A phenylalanine on a helix of dihydropteroate synthase from Candidatus Methanomassiliicoccus intestinalis offers an aromatic landmark among a cluster of glutamates. From there the site runs along a hydrophobic stretch of the helix to a polar, acidic loop.

Target sequence: MKSNIFLSSSSKKPLVMGILNVTPDSFSDGGRHLDFKRAQVHAERMLDEGADIIDIGGESTRPGSLPVSVDEELKRVIPILKQIADSYDVPISVDTRKAEVAEAALEAGASIINDVSGFSNDMMELIASSGAKAVLMHSLWDPDVMQKNVCSDTYSDVISDMLVWAEQRIFAAEEFGVKKSQLIFDPGIGFGKLSSHNLEIIRRCSELKSIGLPLLIGASRKNFIGELTKKPPSERLGGSLAVVAAVYGCADIVRVHDVTETVDLVKVLDAIQDY

Starting minibinder, 74 residues: MSLREKLKKLWKIYKELRKWFFEKFSEIEEKYGDDEEKFEEEREKLRKVQAPKQERMVKLLEEVMEARREAERS

The binder lays two helices across this site. On the first, Leu7 meets the landmark, target Phe171, while Leu10 and Tyr14 cover target Val164. The second reaches from target Asp153 in the loop to target Lys180. Residues numbered above 74 belong to the target, and all mutations are in the binder. The structures and binding effects described here are all computed, and none has been measured.

## Phe21Leu, Phe22Asp and Arg47Lys

This mutant is predicted to bind about as well as the starting design, which stays the current lead. Leu21 only grazes the target loop where Phe21 rests against Asp153 and Thr154, and Lys47 lacks the arginine's salt bridge to Asp153. Position 22 remains at the fringe of target Gln147. The contacts do not explain why these losses cost so little.

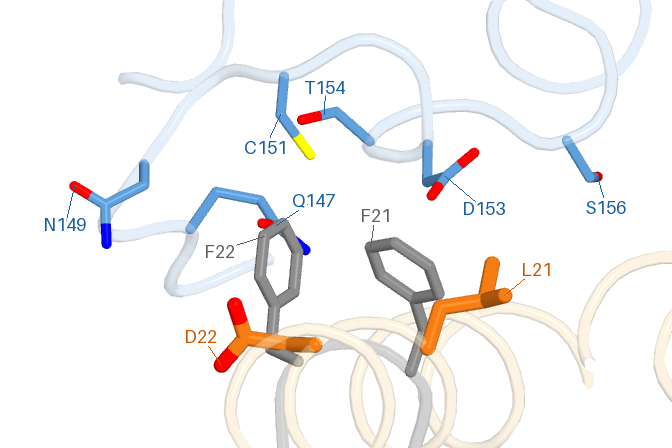
Phe21Leu and Phe22Asp, with old side chains in gray, new ones in orange, and target residues including Gln147, Asp153 and Thr154 in blue. Each close-up shows one of several predicted models, with close polar atoms joined by dashes; the text counts only contacts that most of the models share.

## Leu7Phe, Phe22Leu and Val64Ala

Together these mutations are predicted to diminish binding sharply. Phe7 still meets target Phe171, but neither it nor the small Ala64 keeps its predecessor's contact with Glu167. Leu22 stays peripheral, and binder Arg18 loses its salt bridge to Asp161. Uncovering Glu167 may contribute, though no single mutation can be blamed.

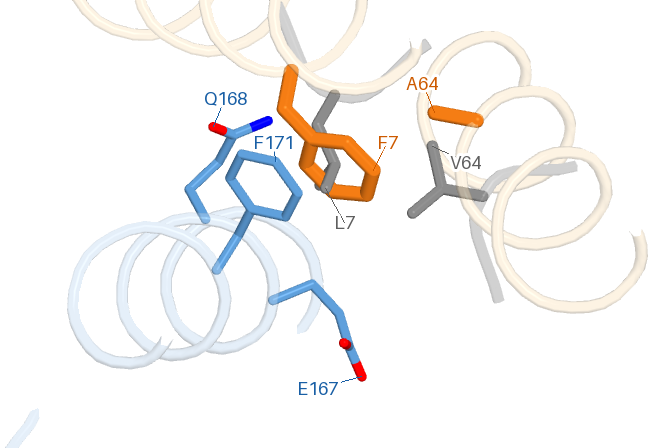
Leu7Phe and Val64Ala beside target Glu167, Gln168 and Phe171.

## Leu7Arg and Arg73Ala

The pair is predicted to boost binding, and this mutant becomes the current lead. Arg7 keeps the leucine's contacts with target Glu167 and Phe171 and adds salt bridges to Glu167 and Glu174, the latter taken over from binder Arg68. Arginine plausibly suits this spot because its hydrocarbon stem can lie against the ring while its charged tip reaches the acids. Position 73 has no lasting target contact in either form, but its contribution cannot be separated.

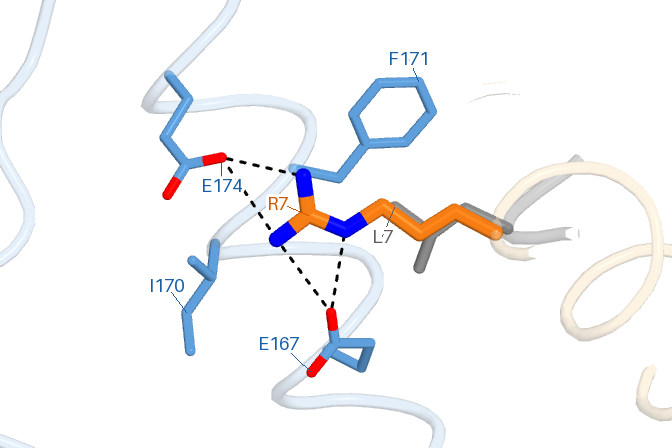
Leu7Arg with target Glu167, Ile170, Phe171 and Glu174.

## Glu23Lys, Gln50Asp and Arg68His

Predicted binding diminishes, and the lead is unchanged. On the second helix, Arg68 lies against target Glu167 and Ile170, pairs with the Glu167 charge and hydrogen-bonds to the Ile211 backbone. The shorter His68 offers only a hydrogen bond to Glu167. Asp50 merely brushes the loop, and position 23 stays off the interface. The binder also shifts, which further clouds the cause.

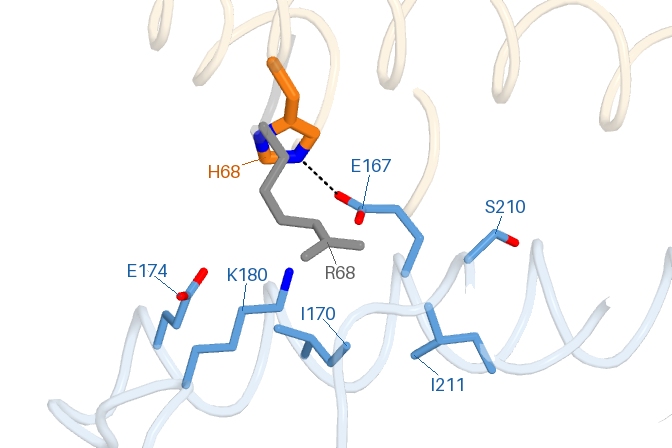
Arg68His among target Glu167, Ile170, Lys180 and Ile211.

## Arg68Tyr

Alone, this mutation is predicted to diminish binding greatly. Tyr68 hydrogen-bonds to target Glu174 and leans on Lys180, but gives up the Glu167 salt bridge and the bond to the Ile211 backbone. Those interactions appear to outweigh any repulsion between the arginine and nearby Lys180.

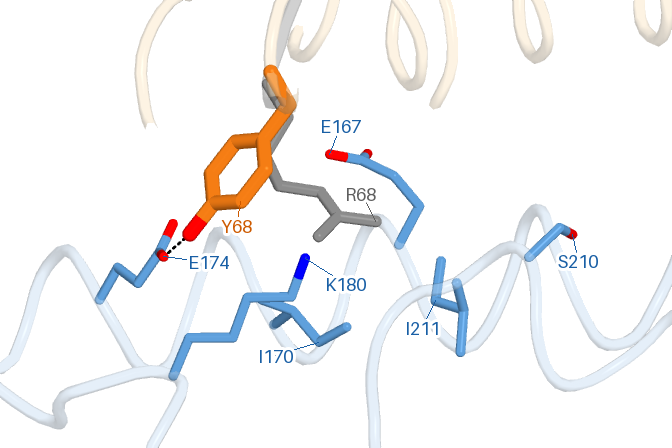
Arg68Tyr with target Glu167, Glu174, Lys180 and Ile211.

## Phe22His

Histidine here leaves predicted binding essentially unchanged and is not adopted. In the current lead, Phe22 rests on target Asp153 and Thr154, whereas His22 makes no persistent contact. This patch of packing seems dispensable.

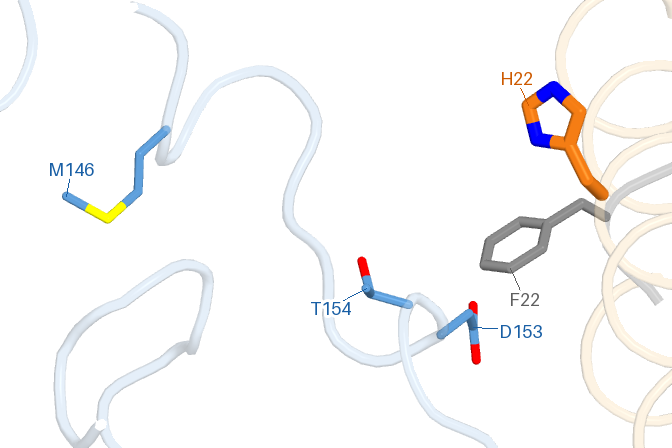
Phe22His near target Met146, Asp153 and Thr154.

## Arg18Trp and Leu61Phe

These two aromatic replacements are predicted to diminish binding severely. Trp18 spreads over target Thr154, Tyr155 and Asp161 and hydrogen-bonds to the last, replacing the arginine's Asp161 salt bridge and its bond to the Thr154 backbone. Phe61 retains Leu163 and Val164 and also reaches Glu167. Binder Arg7, Trp11 and Phe21 each lose packing, so the added bulk may unsettle the wider fit.

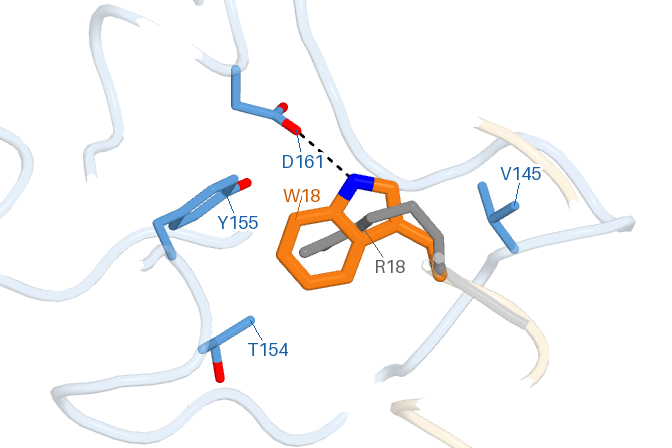
Arg18Trp with target Thr154, Tyr155 and Asp161, the old binder overlaid on the new pose.

## Phe21Leu

Made singly, this mutation is predicted to diminish binding. Phe21 sits against target Asp153, while Leu21 scarcely reaches Thr154, and binder Phe22 also loses its contact with that threonine. The ring may help seat the first helix on the loop, although the same mutation is tolerated alongside Phe22Asp and Arg47Lys in the starting design, so its value seems to depend on context.

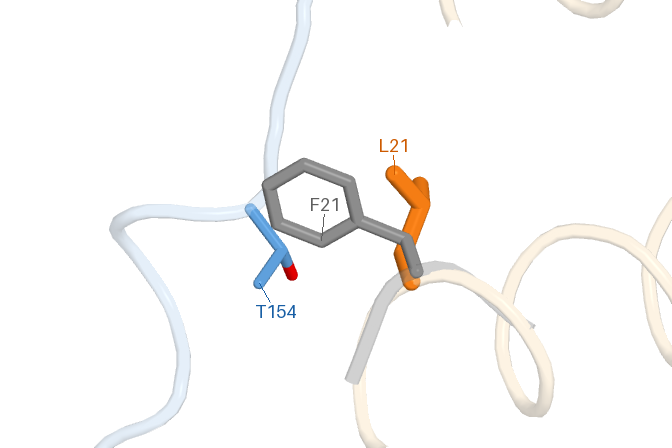
Phe21Leu beside target Thr154, the old binder overlaid on the new pose.

## Leu10Tyr, Met65Asp and Glu72Phe

Little change in binding is predicted, and the lead stands. The modelled binder, however, adopts a different pose. Position 10 trades target Val164 for a hydrogen bond to the Ser130 backbone, position 65 leaves Ser210, and position 72 exchanges its Lys180 salt bridge for packing against Ser87, Tyr88 and Asp89. The result therefore says little about how these side chains would suit the original site.

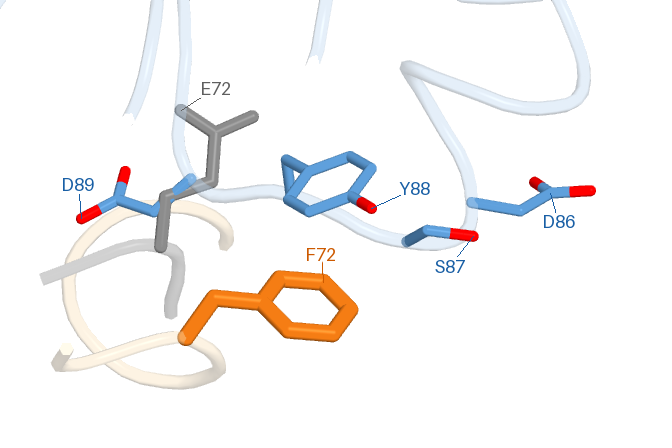
Glu72Phe with target Ser87, Tyr88 and Asp89, the old binder overlaid on the new pose.

## Arg18His and Arg47Asn

Replacing both arginines is predicted to diminish binding. His18 hydrogen-bonds to target Asp161 but lacks the salt bridge and the bond to the Thr154 backbone, and Asn47 loses touch with Asp153. Shorter, largely neutral side chains probably match this acidic region less well.

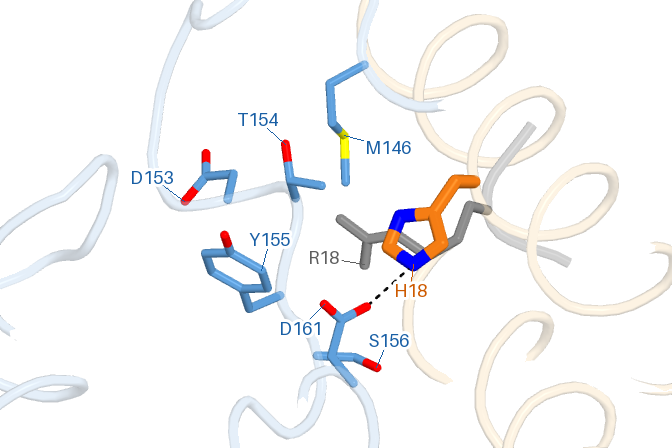
Arg18His near target Asp153, Thr154 and Asp161.

## Lys8Gln and Leu10Ile

Predicted binding diminishes steeply for this mutant. Gln8 gives up the lysine's contact with target Phe171, and Ile10 only skims Val164, on which the leucine rests. Binder Trp11 also parts from Val164. Isoleucine branches closer to the backbone and may reach the patch poorly, but either mutation could be responsible.

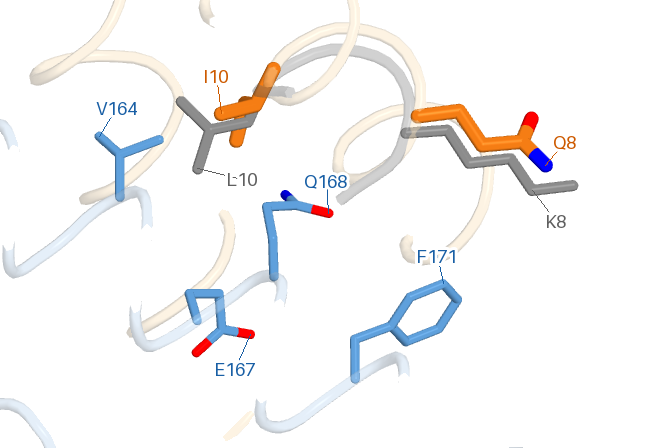
Leu10Ile and Lys8Gln with target Val164, Gln168 and Phe171.

## Met65Leu

This single mutation is predicted to boost binding and is carried into the current lead. Met65 contacts target Ser210, and Leu65 covers both Ser210 and Ile211. The branched aliphatic side chain likely makes a closer hydrophobic fit against the isoleucine.

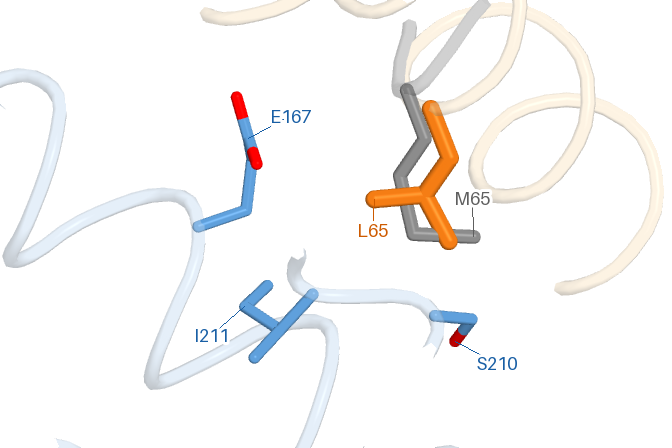
Met65Leu beside target Glu167, Ser210 and Ile211.

## Lys15Asn, Leu17Lys and Phe25Leu

A boost in binding is predicted, and all three first-helix mutations join the current lead. Asn15 drops the contact with target Asp144, Leu25 touches Asp153 more lightly than the phenylalanine does, and Lys17 brings a previously uninvolved position to the edge of Ser156 and Asp161. Binder Arg47 gains a hydrogen bond to Ser152. That bond, or the new charge near Asp161, may help, but the contacts give no clear explanation.

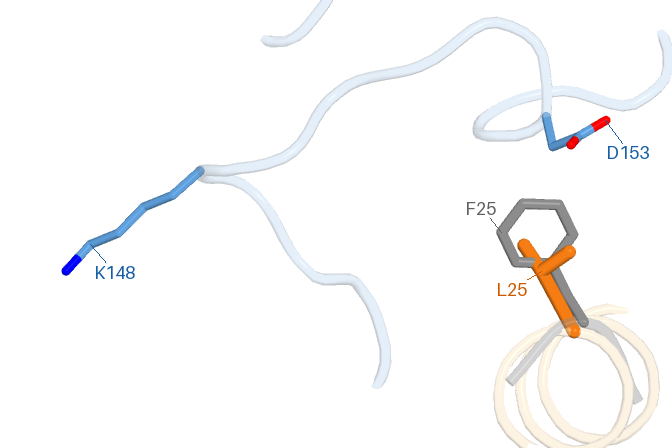
Phe25Leu with target Lys148 and Asp153.

## Gln50Asp and Gln54Met

The combination is predicted to diminish binding and is set aside. On the second helix, Gln54 hydrogen-bonds to target Ser156, Ser160 and Asp161, whereas Met54 simply lies against the serines. Asp50 turns a glancing contact with Ser156 into a hydrogen bond, and binder Tyr14 and Arg18 gain polar contacts with Asp161. These gains apparently fail to replace the glutamine's network.

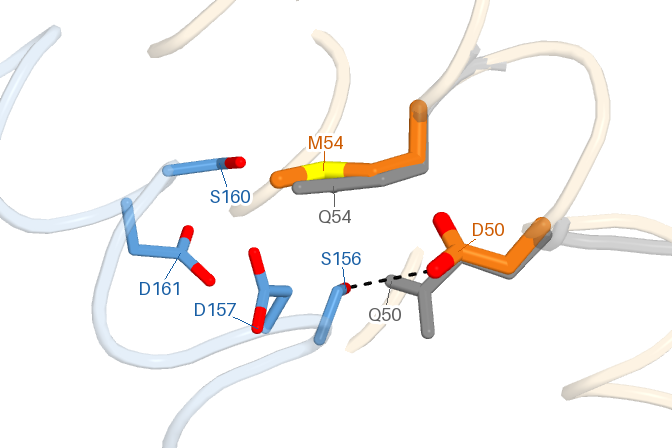
Gln54Met and Gln50Asp with target Ser156, Asp157, Ser160 and Asp161.

## Gln54Met and Glu72Asp

This pairing is predicted to diminish binding drastically. The mutant cannot be placed reliably on the target, so its contacts are unknown. Methionine cannot reproduce the hydrogen bonds of Gln54, and aspartate shortens the side chain that pairs with target Lys180, but their roles in the loss remain conjecture.

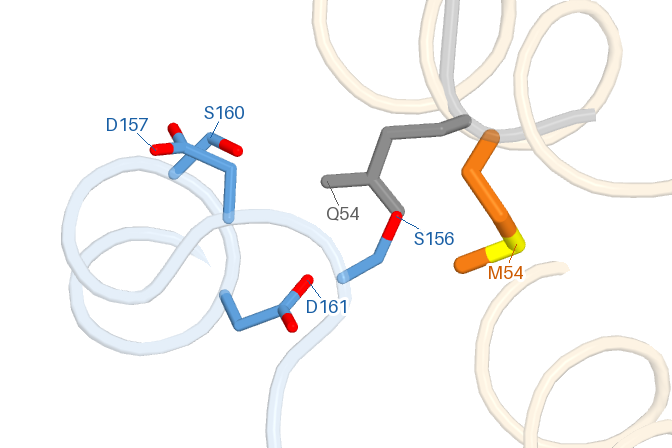
Gln54Met near target Ser156, Ser160 and Asp161, the mutant overlaid on the earlier design's pose.

## Val49Ala and Glu72Asp

Predicted binding holds about steady, and the lead is retained. Position 49 stays clear of the target, and Asp72 keeps the Lys180 salt bridge without the glutamate's packing. Tolerance of the shorter acid here points toward Gln54Met, alone or in combination, as the trouble in the preceding mutant.

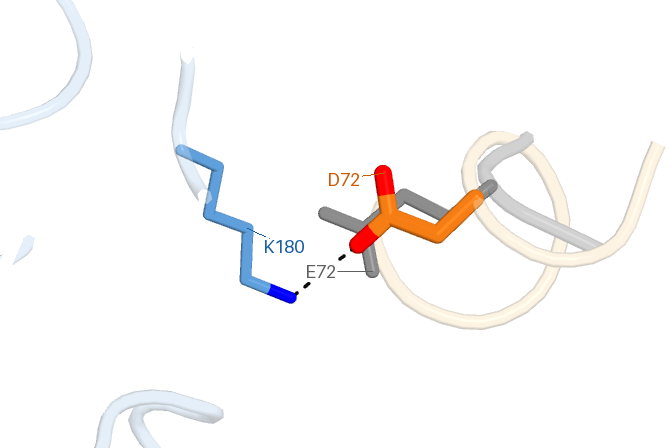
Glu72Asp beside target Lys180.

## The resulting design

The best design carries Leu7Arg, Lys15Asn, Leu17Lys, Phe25Leu, Met65Leu and Arg73Ala. It is predicted to bind far better than the starting design, with a confidently modelled interface.

Final sequence: MSLREKRKKLWKIYNEKRKWFFEKLSEIEEKYGDDEEKFEEEREKLRKVQAPKQERMVKLLEEVLEARREAEAS

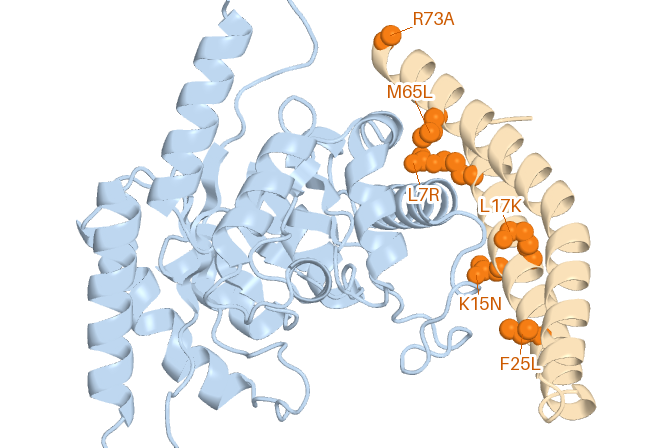
The whole final complex, with the target in pale blue, the binder in pale orange and side chains that differ from the start as orange spheres.

## What the target asks of a binder

The predictions favor a hydrophobic center flanked by long, charged side chains. Binder Leu10, Tyr14, Met57 and Leu61 gather around target Val164, and Leu65, the one gain traced to a single mutation, extends the packing to Ile211. Around target Phe171 and its glutamates, the favored residues are Arg7, Lys8 and Arg68, with the most direct evidence for Arg68.

Toward the acidic loop, the predictions favor arginines at binder positions 18 and 47, a ring at 21 and a hydrogen-bonding glutamine at 54, although one combination tolerates Leu21 and Lys47. Either acid at position 72 can pair with target Lys180, and positions 15, 22 and 25 appear more forgiving.

They argue against tyrosine at 68 and, less certainly because the mutations come in groups, against histidine at 18 or 68, bulky aromatics at 7, 18 or 61, isoleucine at 10, alanine at 64 and methionine at 54. On this surface, new packing seems a poor trade for well-placed salt bridges and hydrogen bonds.